# Editing a minibinder against a Devosia response regulator

The target was a response regulator from an unclassified Devosia, possibly a single domain of the full protein.

Target sequence: MMIPENCGVLVVEDEPLVALMIEDMLRDMGGAQIHVAHDQDSARASLEQHAPRLAVMDFNLGQNDSMSLVDACRGRGIAVIIASGYSADDLPLEVRTLPLLPKPFSFEQMSDAIAAALFGSGSA

Starting binder sequence: MNEITVKPDVDIGDDPYGEESLEELRELLEELAEEYDADLVDVEFEVDELDEDLVDAIEDILREVAEKYNVYAGAFPREHGIEVRIYRAQ

Predicted structure:
């Protein structure tokens, strides 16, 4: 119920099993328009094609971090949640104000992150 | 990524085996969480009517199994029952 039916969600995650898990979580929370990208190129294409309002992205996509993709999302007014195996102290300062999902994360942590991203008091 | 689907012959829900059926479910889920040949285990249970107490009990079991075996696990209500998924991702 938390995610509005017309709220498109982009999941960016290069591990298919983790992407599936995130998609399952999002559907359980009411997500109906979920698109999965496994690399930066397909994620950027999805931004153009689907115009999501929320992105859940792994900060580390293979060799490169997701900073340029974060910038692209923020430039489009897309709310961003960062998933990472790194502690918050290891992330760039620029993304530390975004809702963070430290891996491994629970369903409750995802729910809290979505609430913060879509309805929170943050200055997104 | 390899996936298996299990449709166990465990009678859960509104039957006379309530607590005993949940212990059988826990044992099954622990065995499946230890399975080495699958990245995703999909467990499908048919129940006539899924009540909130049963879902809560299953979620409690999954939380314990997920922690014990270092996996992700979730329970997902469906039209004719409940689907449990165990993800061997870290």
């Amino acid at each position: 119920m938390m995610i509005p039916e017309n709220c498109g969600v982009l999941v960016v995650e290069d591990e298919p099993l983790v992407a599936l898990m995130i998609e399952d979580m999002l559907r359980d929370m009411g997500g109906a328009q979920i698109h999965v990208a496994h690399d930066q190129d397909s994620a950027r294409a999805s931004l153009e094609q689907h115009a999501p309002r929320l992105a859940v992205m792994d900060f580390n996509l293979g060799q490169n971090d997701s900073m340029s993709l974060v910038d692209a999302c923020r430039g489009r007014g897309i709310a961003v949640i960062i998933a990472s195996g790194y502690s918050a102290d290891d992330l760039p300062l620029e993304v530390r104000t975004l809702p963070l999902l430290p891996k491994p994360f629970s369903f409750e942590q995802m729910s809290d992150a979505i609430a913060a991203a879509l309805f929170g008091s943050g200055s997104a | 990524m390899n996936e298996i689907t299990v449709k166990p012959d465990v009678d859960i829900g509104d039957d006379p085996y309530g607590e005993e059926s949940l212990e059988e479910l826990r044992e099954l889920l622990e065995e499946l969480a230890e399975e080495y040949d699958a990245d995703l285990v999909d467990v499908e249970f048919e129940v006539d009517e899924l009540d909130e107490d049963l879902v809560d009990a299953i979620e409690d079991i999954l939380r314990e199994v997920a922690e014990k075996y270092n996996v992700y696990a979730g329970a997902f209500p469906r039209e004719h029952g409940i689907e449990v998924r165990i993800y061997r991702a870290q």

All structures here were computed, and so was every verdict on whether an edit strengthened binding, weakened it or left it alone; nothing was measured.

## The binder's third strand and end loop

The first variant put tryptophan in place of Ala73, on the binder's third strand, and it underperformed the starting design in silico. The alanine had only grazed the target's Phe107, and the much larger tryptophan only grazed Met21.

Contacts changed around it. The binder's Tyr72 picked up Val18 but lost its packing against Phe105, Phe76 reached Met25, Arg78 formed a salt bridge with Asp28, and Tyr87 stopped packing against Asp24. The bulky ring may have disturbed its neighbors without finding a useful place of its own.

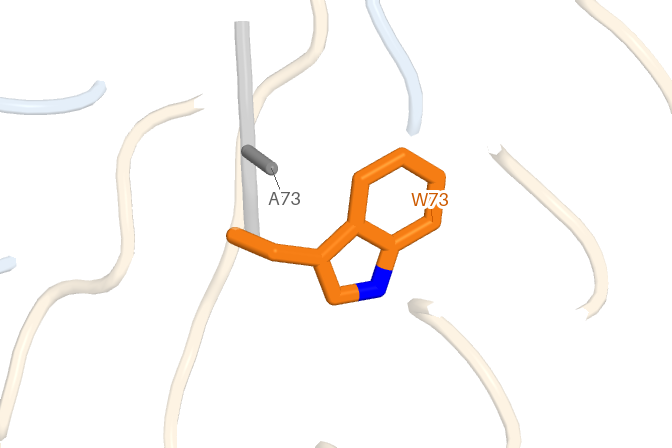
Tryptophan in place of Ala73, with no target residue near enough to draw; in the close-ups, old side chains are gray, new ones orange and target residues blue. Each close-up shows one of several predicted models, with close polar atoms joined by dashes; the description keeps to bonds found in a majority of the models.

Aspartate in place of the binder's Tyr72 was predicted to be highly damaging. The tyrosine had rested against the target's Met21, Pro104 and Phe105 and made a hydrogen bond to the Phe105 backbone. With aspartate, no reliable bound arrangement emerged. A charged group is costly to take out of water, and this largely nonpolar patch probably offered it little in return.

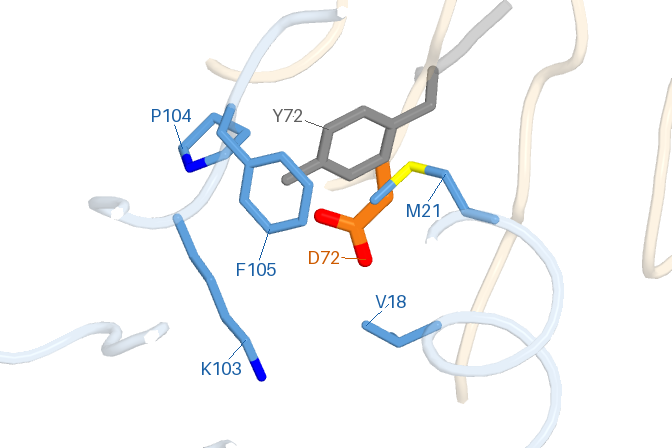
Aspartate in place of Tyr72, shown with the target's Val18, Met21, Lys103, Pro104 and Phe105.

With lysine in place of Arg88, in the loop at the binder's end, the predicted effect was positive, and this variant became the best design so far. Both side chains carry a positive charge, and both merely brushed the target's Leu17. The contacts did not explain the gain.

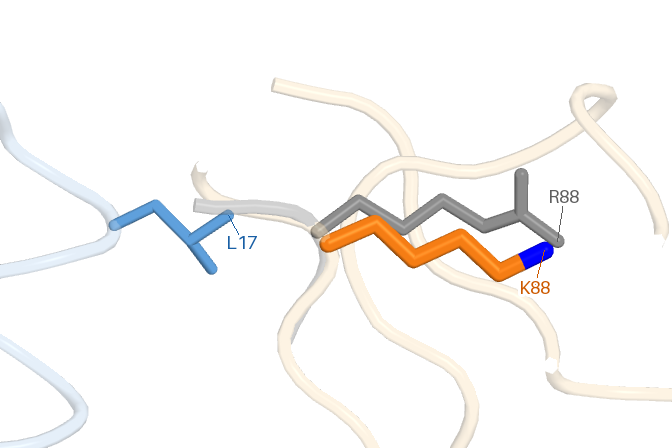
Lysine in place of Arg88, shown with the target's Leu17.

Added to that design, lysine in place of Gly74 underperformed in silico. This third-strand glycine had made only glancing contact with the target's Phe107, whereas the lysine packed against it. The added contact may have come at the cost of crowding, or of bringing a charge close to a nonpolar surface. Glycine stayed.

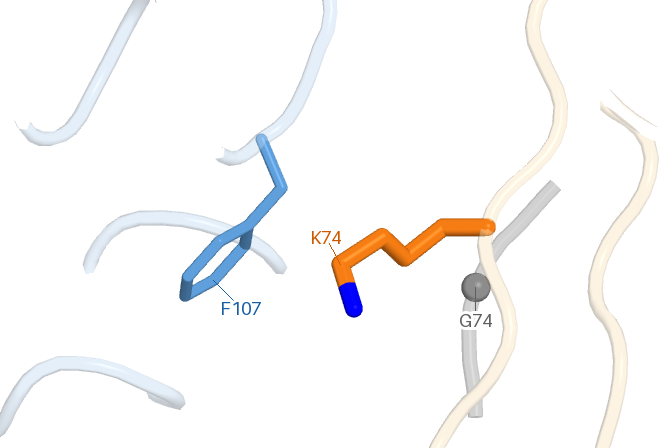
Lysine in place of Gly74, shown with the target's Phe107.

Valine in place of Tyr72 outperformed the best design so far by a wide margin in silico. In the Lys88 design, the tyrosine had lain against the target's Met21 and Pro104. The valine instead nestled against Leu17, Val18 and Met21, a hydrophobic stretch of target helix, and the binder shifted its position.

In the new arrangement, Glu59 and Arg63 on the binder's second helix met the target's Ser106 and Pro104, respectively. The binder's Phe76 traded Asp28 for Met25, and its Met1 left Leu17. Valine is compact, nonpolar and well suited to a strand, so it plausibly allowed a better fit. The aspartate result suggested that shrinking the side chain was not enough and that it also had to be hydrophobic. Val72 was carried forward with Lys88.

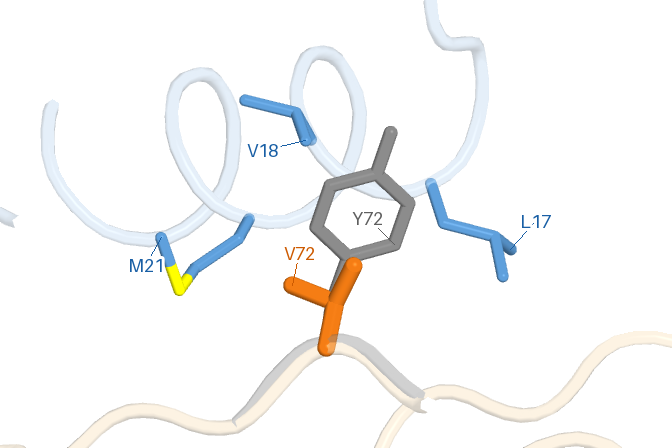
Valine in place of Tyr72, with the old binder laid onto the new pose and the target's Leu17, Val18 and Met21 drawn.

## The binder's second helix and fourth strand

The predicted effect of alanine in place of Glu59, on the second helix, was negative. The glutamate had leaned on Ser106 in a target loop, while the alanine kept no consistent contact with the target. A long, polar side chain suits an exposed serine, and a methyl group was probably too short to reach it.

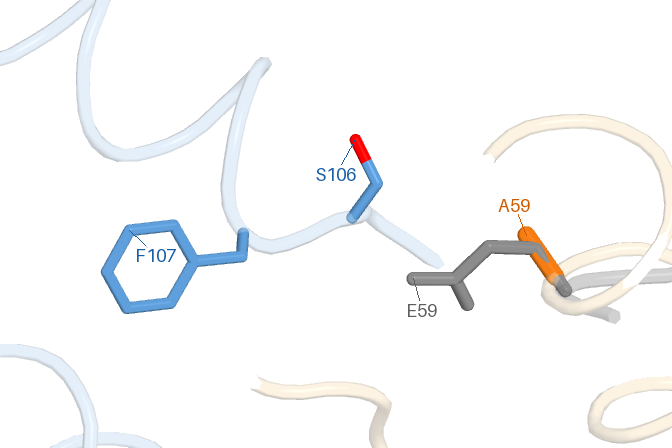
Alanine in place of Glu59, shown with the target's Ser106 and Phe107.

On the fourth strand, phenylalanine in place of Tyr87 was predicted to be severely damaging. The tyrosine had packed along the target's Leu17, Leu20, Met21 and Asp24, and had also hydrogen-bonded to Asp24. Phenylalanine keeps the ring and lacks only the hydroxyl, yet the variant could not be placed on the target with confidence. That pointed to the hydroxyl, and its bond to the aspartate, as an important anchor.

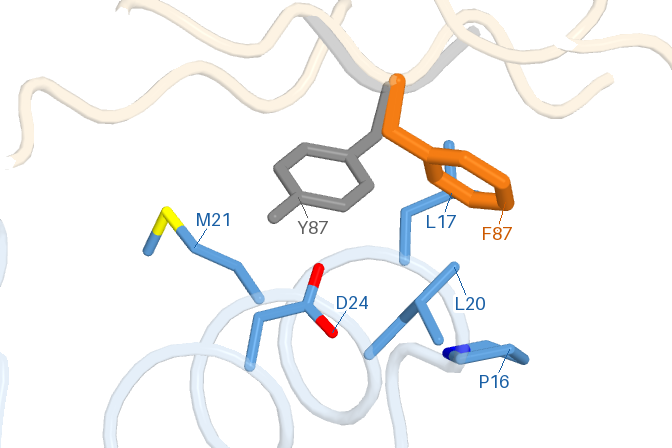
Phenylalanine in place of Tyr87, with the variant laid onto the earlier design's pose and the target's Pro16, Leu17, Leu20, Met21 and Asp24 drawn.

Glutamine in place of Arg85, on the same strand, also underperformed badly in silico. The arginine had formed a salt bridge with the target's Asp24, and the glutamine variant yielded no trustworthy complex. Glutamine can donate hydrogen bonds, but it is shorter and neutral, so it probably could not stand in for the charge pairing.

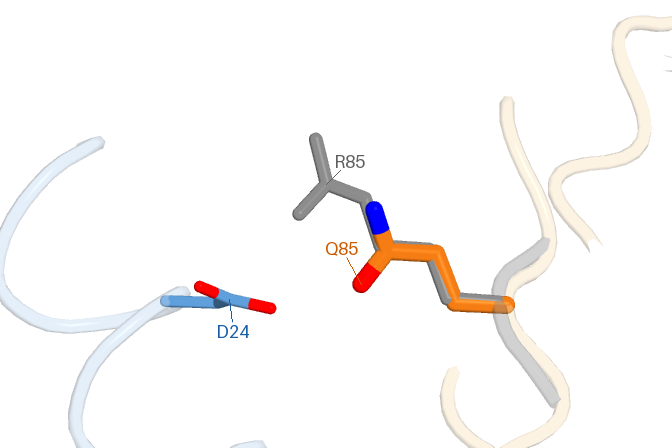
Glutamine in place of Arg85, with the variant laid onto the earlier design's pose and the target's Asp24 drawn.

Leucine in place of Arg63, on the second helix, was predicted to be tolerated, with little change either way. Leucine packed against the target's Pro104 just as arginine had, which suggested that this contact did not depend on a positive charge. With no clear gain, Arg63 was retained.

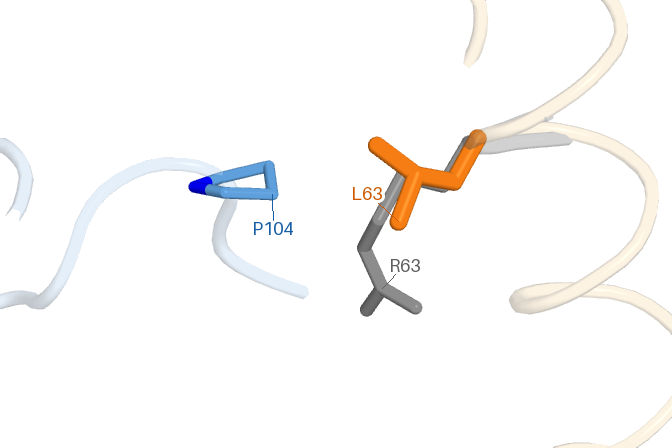
Leucine in place of Arg63, shown with the target's Pro104.

For glutamine in place of Tyr87, the predicted effect was strongly negative. No dependable binding pose was found. Glutamine offers a polar tip that could in principle bond to the target's Asp24, but it lacks the broad ring that had covered Leu17, Leu20 and Met21. Together with the phenylalanine variant, this implied that the position needed both the ring and a well-placed hydrogen-bond donor.

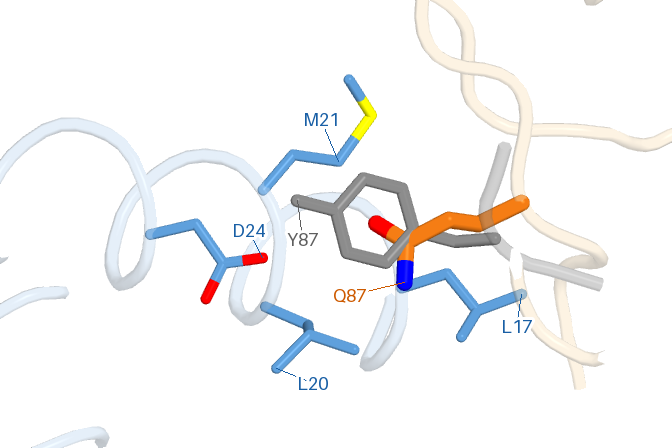
Glutamine in place of Tyr87, shown with the target's Leu17, Leu20, Met21 and Asp24.

Aspartate in place of Arg63 performed about as well in silico as the best design so far. The charge was reversed and the side chain shortened, yet it still sat against the target's Pro104. This spot was probably open enough to water to accommodate either charge. The edit was not carried forward.

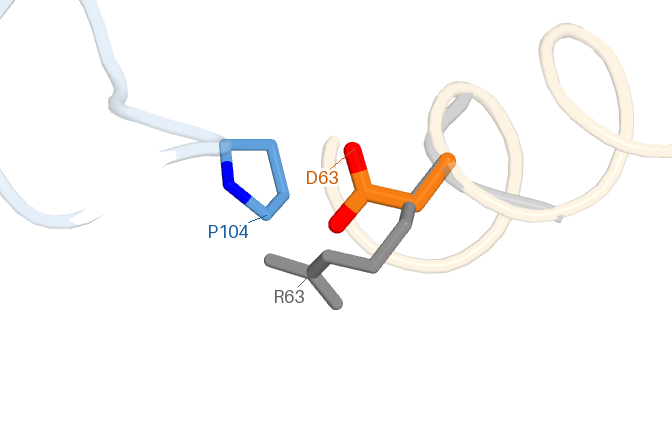
Aspartate in place of Arg63, shown with the target's Pro104.

## Around the target's Phe107, Asp24 and Pro104

Valine in place of Pro77, on the binder's third strand, was predicted to do substantial damage. The proline had packed against the target's Phe107, but the valine made no lasting contact with the target. The binder's Arg63 also lost Pro104 and its Val72 lost Leu17, while Met1 gained Leu20 and Phe76 regained Asp28.

Both proline and valine are nonpolar, so the difference probably lay in shape. Proline stacks well on aromatic rings and restricts the backbone, and either property could have helped hold this part of the binder in position.

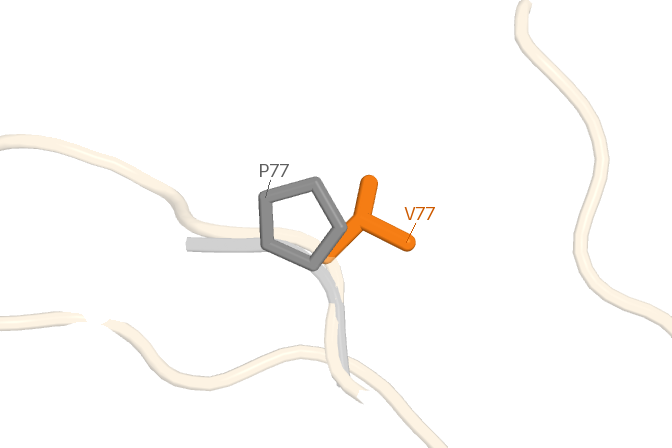
Valine in place of Pro77, with the old binder laid onto the new pose and no target residue near enough to draw.

Isoleucine in place of the binder's Arg85 heavily underperformed in silico. Where the arginine had paired with the target's Asp24, the variant gave no convincing bound structure. Isoleucine is comfortable in a strand, but its hydrocarbon side chain offers a carboxylate neither a charge nor a hydrogen bond.

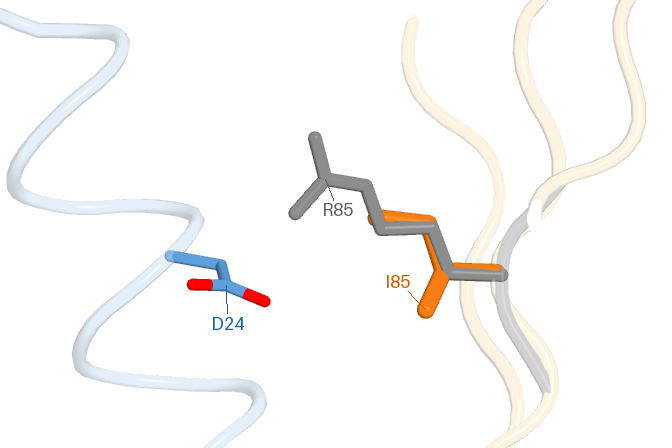
Isoleucine in place of Arg85, with the variant laid onto the earlier design's pose and the target's Asp24 drawn.

The predicted effect of serine in place of Arg85 was likewise sharply negative, and the binder's placement was again uncertain. Serine is polar, but neutral and very short. Glutamine, isoleucine and serine differ widely in size and polarity, so their shared inability to form a salt bridge with the target's Asp24 was the simplest explanation.

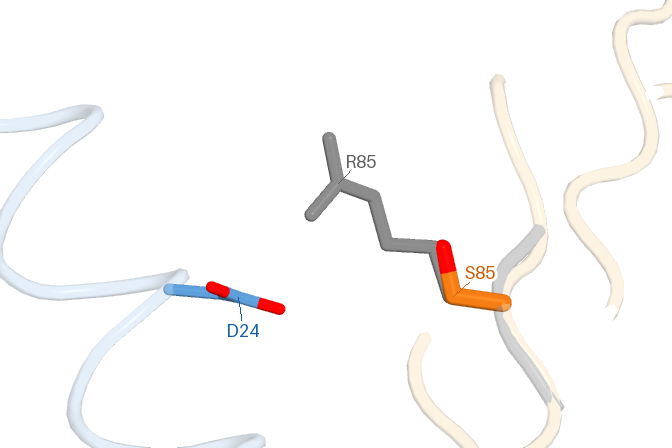
Serine in place of Arg85, with the variant laid onto the earlier design's pose and the target's Asp24 drawn.

Leucine in place of Phe76, on the third strand, was predicted to be very damaging. The phenylalanine had spanned the target's Asp24, Met25 and Phe107, and with leucine no credible complex was obtained. Hydrophobicity alone seemed insufficient here. A flat aromatic ring packs well against both methionine and another ring, and the smaller, branched leucine probably could not cover the same surface.

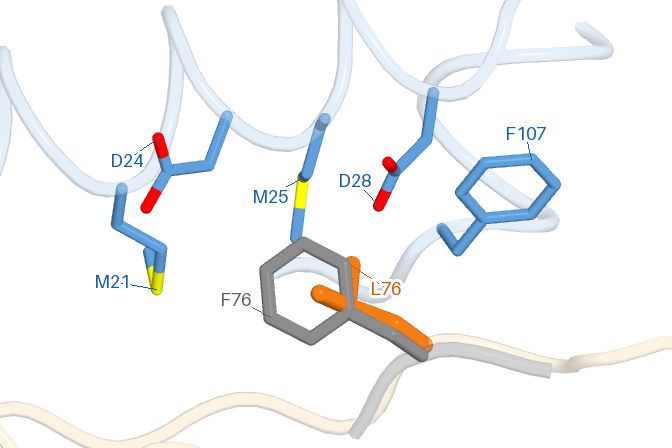
Leucine in place of Phe76, shown with the target's Met21, Asp24, Met25, Asp28 and Phe107.

With tyrosine in place of Arg63, the predicted effect was roughly neutral. The tyrosine kept the packing against the target's Pro104 and added a hydrogen bond to the backbone of Phe105, but the binder's Glu59 lost touch with Ser106. The gain and the loss may have offset each other, or the position may simply have mattered little, as the leucine and aspartate variants suggested. Arg63 stayed.

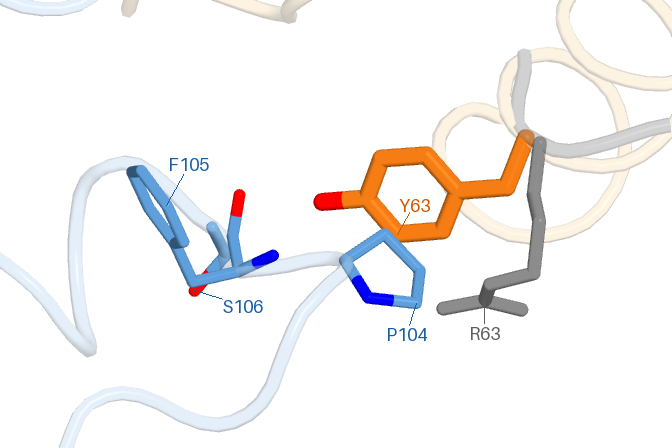
Tyrosine in place of Arg63, shown with the target's Pro104, Phe105 and Ser106.

## What this target wants from a binder

The best design overall carried lysine in place of Arg88 and valine in place of Tyr72. It far outperformed the starting design in silico, and its interface was predicted with confidence.

Final binder sequence: MNEITVKPDVDIGDDPYGEESLEELRELLEELAEEYDADLVDVEFEVDELDEDLVDAIEDILREVAEKYNVVAGAFPREHGIEVRIYKAQ

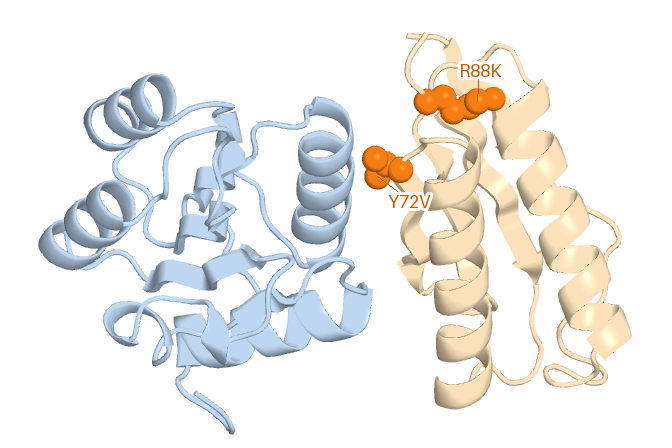
The whole final complex, with the target in pale blue, the binder in pale orange and the side chains that differ from the start as orange spheres.

The predictions favored a binder that covered the target's hydrophobic helix face, from Leu17 to Met25, while giving Asp24 polar partners. That meant a compact nonpolar residue at binder position 72, a tyrosine at 87 supplying both ring and hydroxyl, and an arginine at 85 for the salt bridge. Toward the target's Phe107, they favored an aromatic ring at binder position 76 and a proline at 77.

At the edges, the predictions preferred glutamate to alanine at binder position 59 and, for no evident reason, lysine to arginine at 88. Position 63 accepted positive, negative, aliphatic and aromatic side chains alike. In the final model, the binder's Arg78 formed a salt bridge with the target's Asp28, and its Glu52 sat near the like-charged Glu108, but neither binder position was tested.

The changes to avoid, by these predictions, were a negative charge at binder position 72, large side chains at 73 or 74, an uncharged residue at 85, and seemingly mild swaps that removed the hydroxyl of Tyr87 or the ring of Phe76 or Pro77.